Designing a minibinder against a DUF4920 domain-containing protein

The site on this DUF4920 domain-containing protein from Bacteroidota posed a problem of mixed chemistry. Much of it consisted of loops in which methionine, cysteine and aromatic side chains lay close to lysine and aspartate, so a binder had to cover nonpolar surface while leaving the charges a partner or access to water. All structures here were computed, and every verdict on binding was a prediction drawn from a modelled interface rather than a measurement.

Target sequence: MKKISTLLLIALFVFSCAGKKEEVKWDESTVVGYYGEKINNENIISVEDMMNQLNESDSIMVKVEGEITATCAMKGCWMNLVLPSGEEMRVTFKDYAFFVPKEGMEGNRAIIEGKVKRSMTDVATLKHYAEDAGKSVEEIAAITEDKNELAFEATGVIILNSEEKSL

Starting binder, 76 residues: QSPRRHMSEEEYEMLKRRFDKLKEEILERYERGGPIDPYDMDKLFSIIEYVEENGANADYFEDKFDEFFDRLRELQ

Predicted structure:
Amino acid sequence: MKKISTLLLIALFVFSCAGKKEEVKWDESTVVGYYGEKINNENIISVEDMMNQLNESDSIMVKVEGEITATCAMKGCWMNLVLPSGEEMRVTFKDYAFFVPKEGMEGNRAIIEGKVKRSMTDVATLKHYAEDAGKSVEEIAAITEDKNELAFEATGVIILNSEEKSL
Amino acid sequence: QSPRRHMSEEEYEMLKRRFDKLKEEILERYERGGPIDPYDMDKLFSIIEYVEENGANADYFEDKFDEFFDRLRELQ
């Protein structure tokens, strides 16, 4: 048996292993920043799984991903995400202990970990909030329906680059 | 037409008192181990938004808001 045949088999094995590196790893160069507790991109759940869990509990601890649609212009003390399902969610930060950038983040993706709950606010309460906020009589009168929303209290946030946001 | 661009002196001074009172209540509750209620925070935001939407100077409120977060950080 010639040793040359064994060397050729080793070379072929090495070339085969090169193809398995096409899997995309977590790339820190795509990260704009980490805010709050350091989190990772593992165990992100679907909106469907999140909603199913909320059918069984008033609140749950989850990690989800969405697109930033707004941030608090004054301090970055909250942000709004749109989830892949099209649902919009207000995100606040636990104890208001950390903020996100005030501007330039709209269209960027975010990964968030924390507590989510359903929130329903009836018309009477919404009018009371509007009155406390000094809204006009016309604005208060325009409040005619209960507000149902998701509220998320994040302990950690990753914001990712928006290089492909227009696609 | 509603005077969206005009706010009376009385309304402005009332909003200052309301903002300052709520700010202190939030901080006092937090100092005693209580939570920060998102509803109370939304009231603070809404006052600033209302002042700006009606064309009034928001500098007082922004300065007090900065002071609020400085005090909050000292407690954390």

The first step combined K43A in the binder's second helix with R73M in its third. K43 had formed a salt bridge with target D132, while R73 had hydrogen-bonded to the backbone of target Y96 and rested against A97. Predicted affinity decreased sharply, and the variant could not be placed reliably on the target. Neither new side chain could supply the old polar interaction, a plausible cause, although their shares could not be separated.

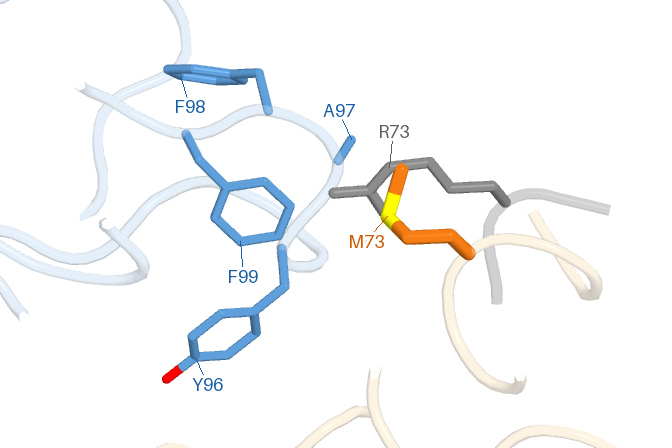
R73M near target Y96, A97 and F99, with the old side chain gray, the new one orange and target residues blue. These views use one predicted model apiece and draw its polar contacts as dashes; some don't hold up in repeat predictions, and the text doesn't count them.

Again from the starting design, F45W and Y50F changed the second helix. F45 had lain against target M74, C77 and W78, and Y50 had contacted G134 and K135, with a hydrogen bond to the G134 backbone. The calculation strongly disfavored the pair and gave no dependable binding geometry. Tryptophan may have been too bulky, or the tyrosine hydroxyl may have been missed.

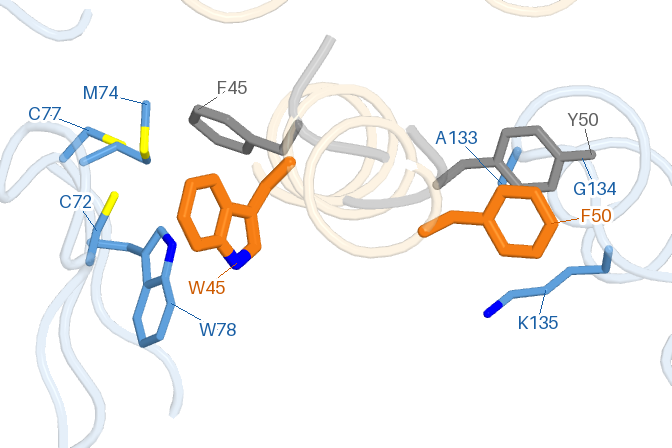
F45W and Y50F with target M74, C77, W78, G134 and K135.

F45L, made alone, replaced the same ring beside target M74, C77 and W78. The modelled interface improved, and this variant became the running best. Leucine contacted target C72, M74 and C77. Elsewhere, binder P38 reached target T92 and binder F65 reached K75, while binder K43 lost its salt bridge and F69 left target C77. The smaller side chain probably let the helices settle differently against the loops.

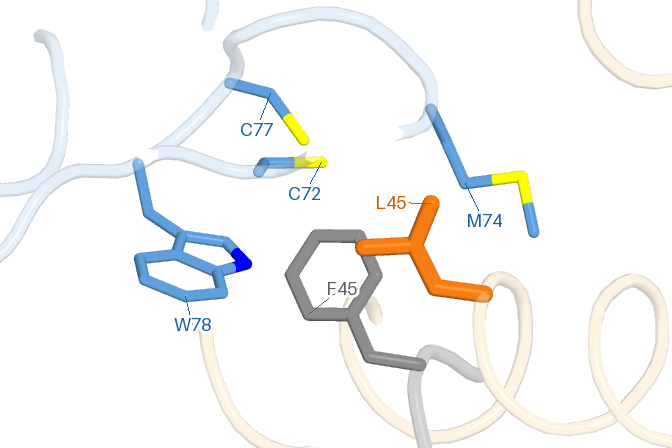
F45L among target C72, M74, C77 and W78.

Next came I36M, in the binder loop between the first two helices, where isoleucine had touched target D95 and Y96. It underperformed badly in silico, and no trustworthy complex emerged. Since methionine is similarly sized and also nonpolar, shape was the likelier problem: a flexible, unbranched chain may have supported this loop less well than a beta-branched one.

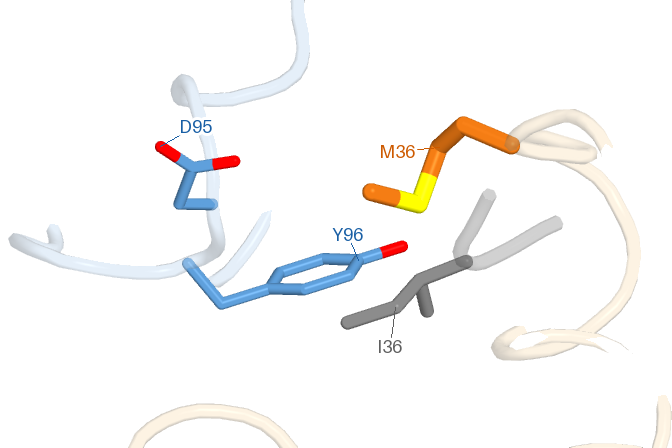
I36M beside target D95 and Y96.

F65D and L72P both fell in the binder's third helix. F65 had leaned on target K75, whereas L72 had only grazed D95 and Y96. The pair was computed to be highly unfavorable, with the binder's placement left uncertain. Proline could have disrupted the helix, and aspartate, despite a charge complementary to K75, removed a nonpolar surface.

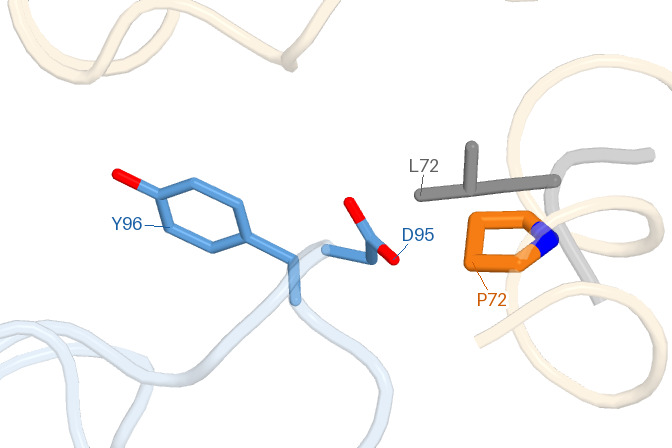
L72P near target D95 and Y96, with the variant laid onto the earlier design's pose.

In the same helix, D66K was paired with F69H. D66 had made a salt bridge to target K75, and F69 had contacted K75 and F99. The modelled interface deteriorated severely, leaving no credible arrangement to inspect. Lysine facing lysine suggested repulsion, and histidine offered a smaller, more polar ring, so either change could have been responsible.

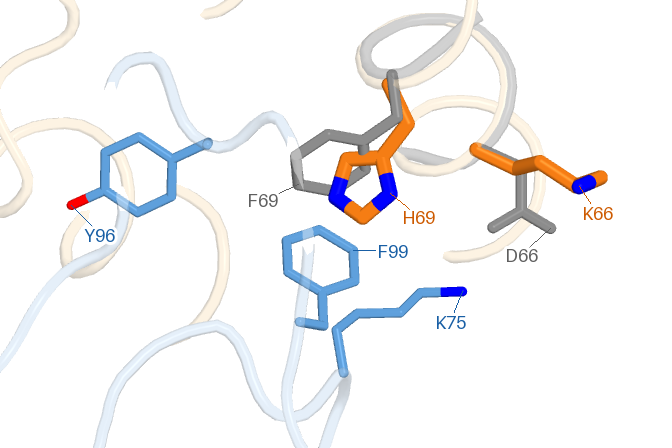
F69H and D66K near target K75, Y96 and F99, with the variant superposed on the earlier design's pose.

The following step introduced I36V in the binder's loop and M41V in its second helix. Both old residues had touched target Y96, and I36 had also met D95. Predicted affinity increased, and both valines joined L45 in the running best. Each still contacted Y96, and binder F69 now reached it too, although binder Y39 lost its hydrogen bond to target D132 and R73 left target A97. Compact branched residues may have allowed a closer fit around Y96, but neither substitution was tested alone.

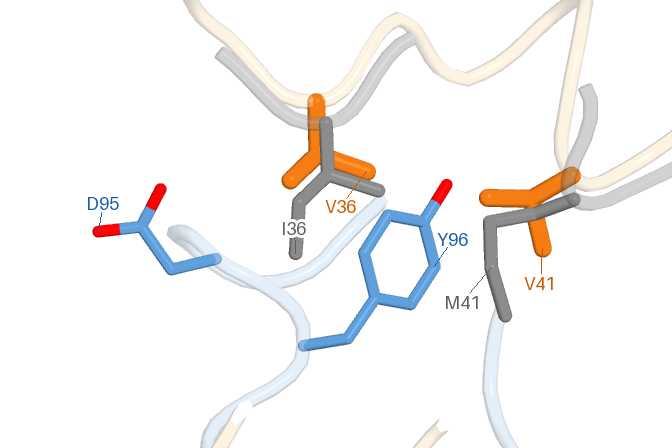
I36V and M41V beside target D95 and Y96.

S46A in the second helix and L72Q in the third altered binder residues at the fringe of the site. S46 had just brushed target A133, as L72 had D95 and Y96. This variant fell far below the running best in silico and had no reliable docked structure. Such marginal contacts did not explain the loss, though leucine may have helped hold the binder's own helices together.

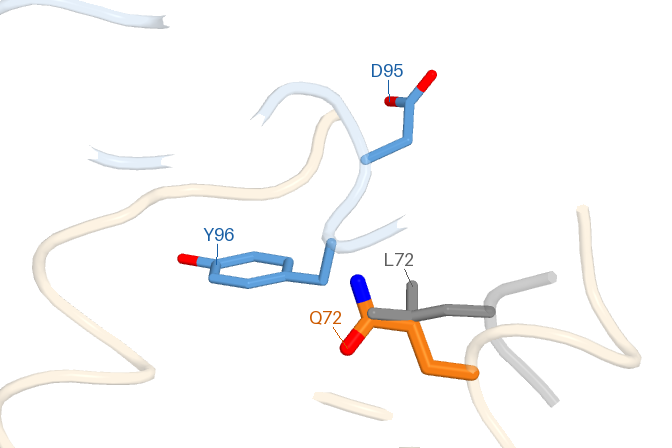
L72Q near target D95 and Y96.

I48Y, in the binder's second helix, came with R73H. I48 had contacted target M74, and R73 by then lay against F99. Predicted affinity was essentially unchanged, so neither was kept. Tyrosine preserved the M74 contact, while histidine retained F99 and hydrogen-bonded to the target Y96 backbone. Binder V36 gained packing and a backbone hydrogen bond with target D95, but binder L45 lost C72 and M74, and F65 lost K75. The gains and losses apparently cancelled.

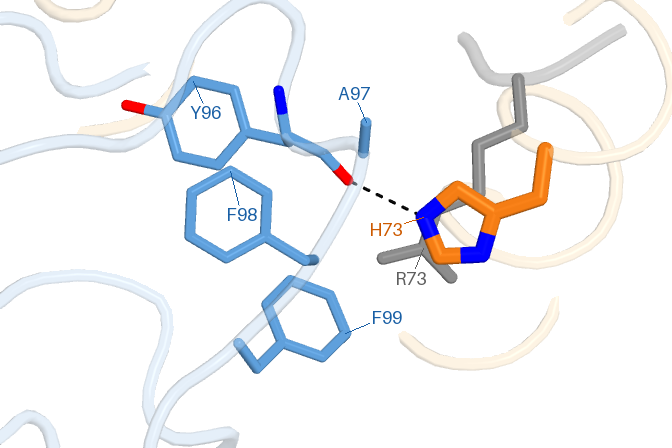
R73H alongside target Y96, A97 and F99.

Another step joined E49D in the second helix with F69L in the third. Binder E49 had rested on target M74, and F69 had spanned C77, Y96 and F99. The combination was heavily disfavored by the calculation. D49 made no persistent target contact, L69 touched K75 and F99, and binder L45 and I48 both lost M74. New contacts from binder V36 to D95 and F65 to C77 did not compensate. Uncovering M74 and removing the aromatic ring were both plausible costs.

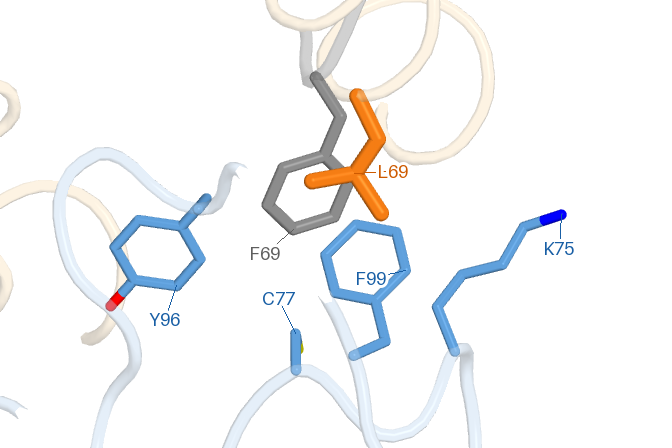
F69L among target K75, C77, Y96 and F99.

R18K exchanged one positive residue for another in the binder's first helix, where arginine had been at the edge of contact with target D132. The calculation was indifferent, and R18 stayed. Lysine hydrogen-bonded to the D132 backbone, but a peripheral bond competing with water probably added little.

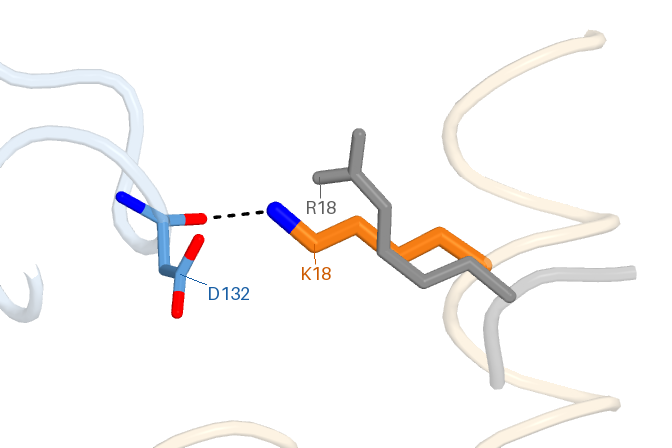
R18K beside target D132.

L45Q put a polar amide where the binder's leucine had met target C72, M74 and C77. It performed about as well in silico as the running best, which kept leucine. Glutamine remained against M74 and formed a hydrogen bond to target W78, perhaps offsetting the lost cysteine contacts. Alongside the aromatic variants, this suggested that moderate size mattered more here than strict hydrophobicity.

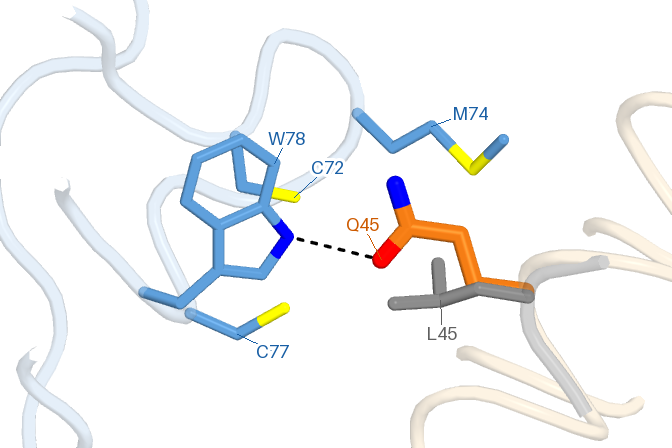
L45Q among target C72, M74, C77 and W78.

E52Y changed a second-helix binder residue that had scarcely reached target M74. Predicted affinity held level, and the substitution was not carried forward. Tyrosine engaged M74 no more than glutamate had, while binder L45 lost target C72. The position seemed too peripheral for a ring to help.

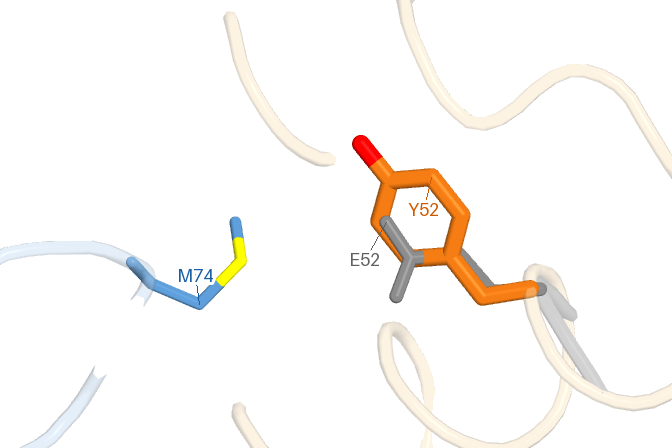
E52Y near target M74, with the old binder laid onto the new pose.

Y39I and V41I followed near the start of that helix, where Y39 had contacted target Y129 and V41 had contacted Y96. The modelled interface neither improved nor deteriorated appreciably, and the running best stood. Each isoleucine kept its predecessor's partner, suggesting that branched aliphatic surface was adequate at both positions.

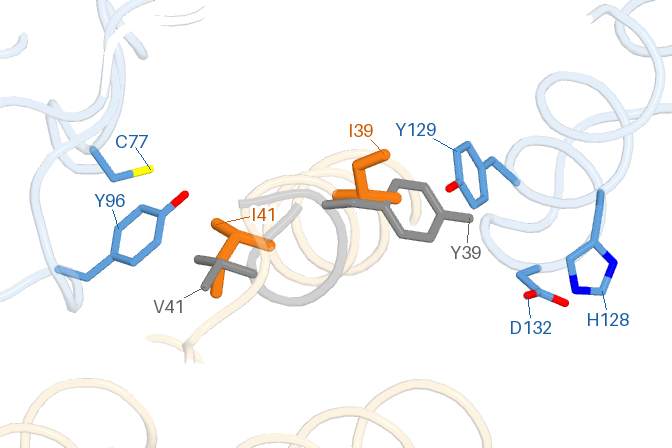
V41I and Y39I with target Y96, Y129 and D132.

Y30H in the binder's first helix was then combined with R73I. Y30 had lain against target D95, and R73 against F99. A large decrease in predicted affinity resulted. Both new residues kept those partners, and binder V36 gained packing and a backbone hydrogen bond with D95, while L45 lost target C72 and F65 lost target K75. Similar shifts had accompanied the neutral I48Y and R73H pair, so the contacts did not account for this drop.

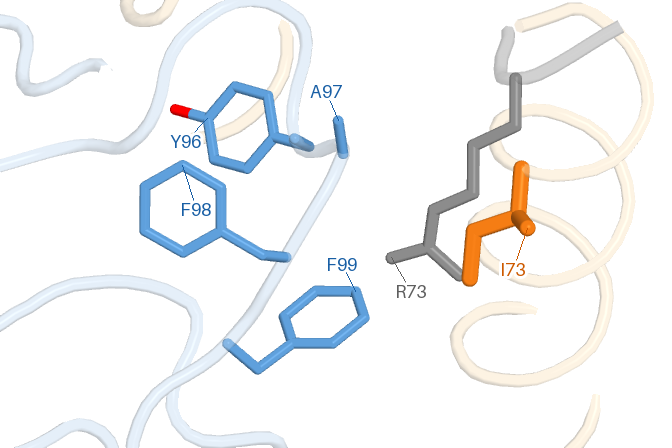
R73I alongside target Y96, A97 and F99.

I47M and F65L changed the binder's second and third helices. I47 had made no lasting contact with the target, while F65 had rested on target K75. The pair was computed to be favorable and entered the running best. L65 kept the K75 contact, M47 stayed off the interface, and binder L45 lost target C72. With no contact gained, the reason was unclear. Leucine may have fitted the lysine's hydrocarbon stem better, or either substitution may have improved the binder's internal packing.

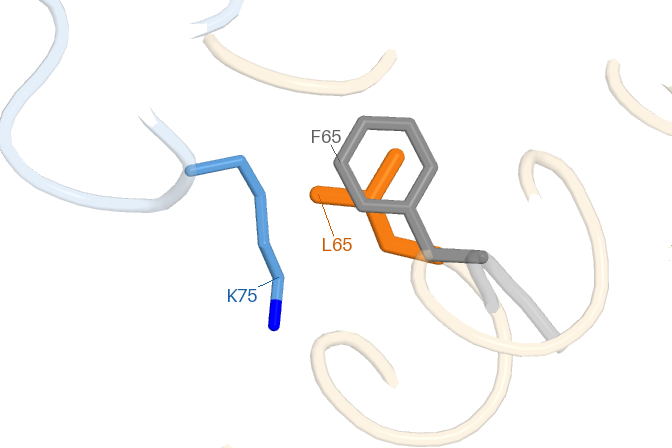
F65L beside target K75.

S46I and Y50H altered second-helix binder residues that no longer had consistent target partners. The computed effect was neutral, and neither was retained. I46 contacted target A133, H50 touched G134 and hydrogen-bonded to its backbone, and binder E53 gained a salt bridge to K135. These additions may only have repaid the cost of displacing water from that edge.

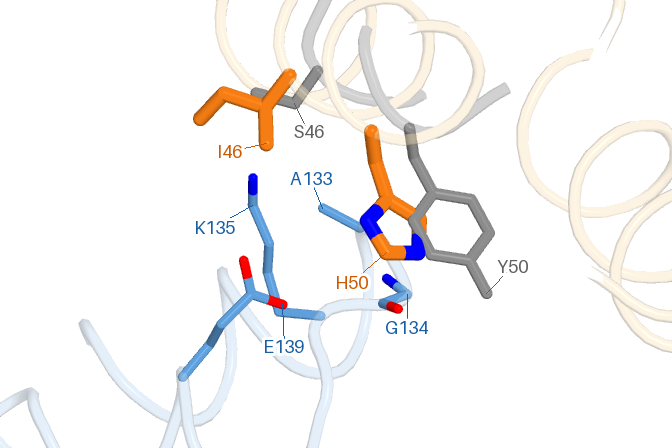
Y50H and S46I near target A133, G134 and K135.

P38A and V41L changed the beginning of the binder's second helix, where P38 had met target T92 and V41 had met Y96. The variant was strongly disfavored by the calculation, which could not settle on a convincing complex. Alanine may have loosened a geometry fixed by proline, or leucine may have fitted poorly. Size alone was an unlikely explanation, since position 41 had accommodated both isoleucine and methionine.

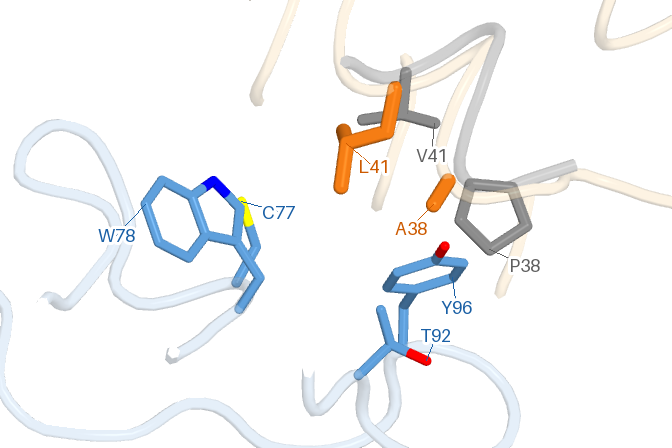
V41L and P38A with target C77, W78, T92 and Y96.

The best design overall carried I36V, M41V, F45L, I47M and F65L. It far outperformed the starting design in silico, and its interface was predicted with confidence.

Final binder: QSPRRHMSEEEYEMLKRRFDKLKEEILERYERGGPVDPYDVDKLLSMIEYVEENGANADYFEDKLDEFFDRLRELQ

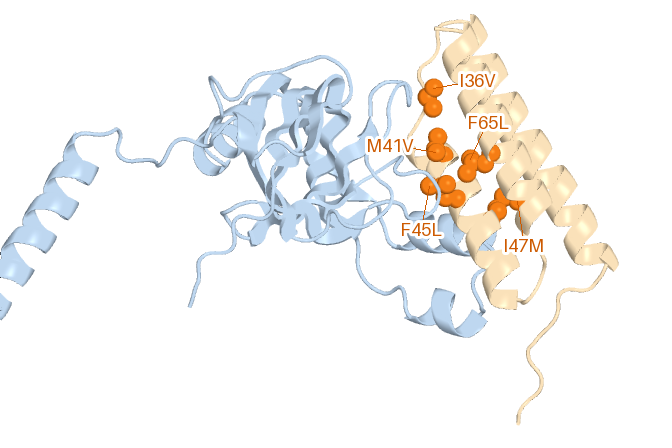
The whole final complex, with the target pale blue, the binder pale orange and side chains that differ from the start as orange spheres.

The predictions favored a binder that covered the target's loops with modestly sized nonpolar side chains: V36 and V41 against target Y96, L45 against M74 and C77, I48 against M74, and L65 against K75. Binder F69 lay across target K75, C77, Y96 and F99, with P38 on T92 and Y30 on D95. Around these, the final model showed salt bridges from binder D42 to target R90 and from D66 to K75, and hydrogen bonds from binder R73 and Q76 to the backbones of Y96 and D95. Binder R18 and Y39 hydrogen-bonded to target D132, although such edge contacts varied between models.

The clearest predicted preferences, backed by single substitutions, were for a beta-branched residue over methionine at binder position 36 and a medium-sized residue over an aromatic at 45. Paired substitutions more tentatively favored valine or isoleucine at 41, leucine at 65 together with methionine at 47, and arginine or histidine at 73. They also argued for keeping Y30, P38, E49, F69 and L72, and for avoiding a positive charge opposite target K75 or a proline within the third helix. Extra contacts along target A133 to K135 brought no computed benefit, so the predictions favored attention to side-chain shape around target M74, K75 and Y96.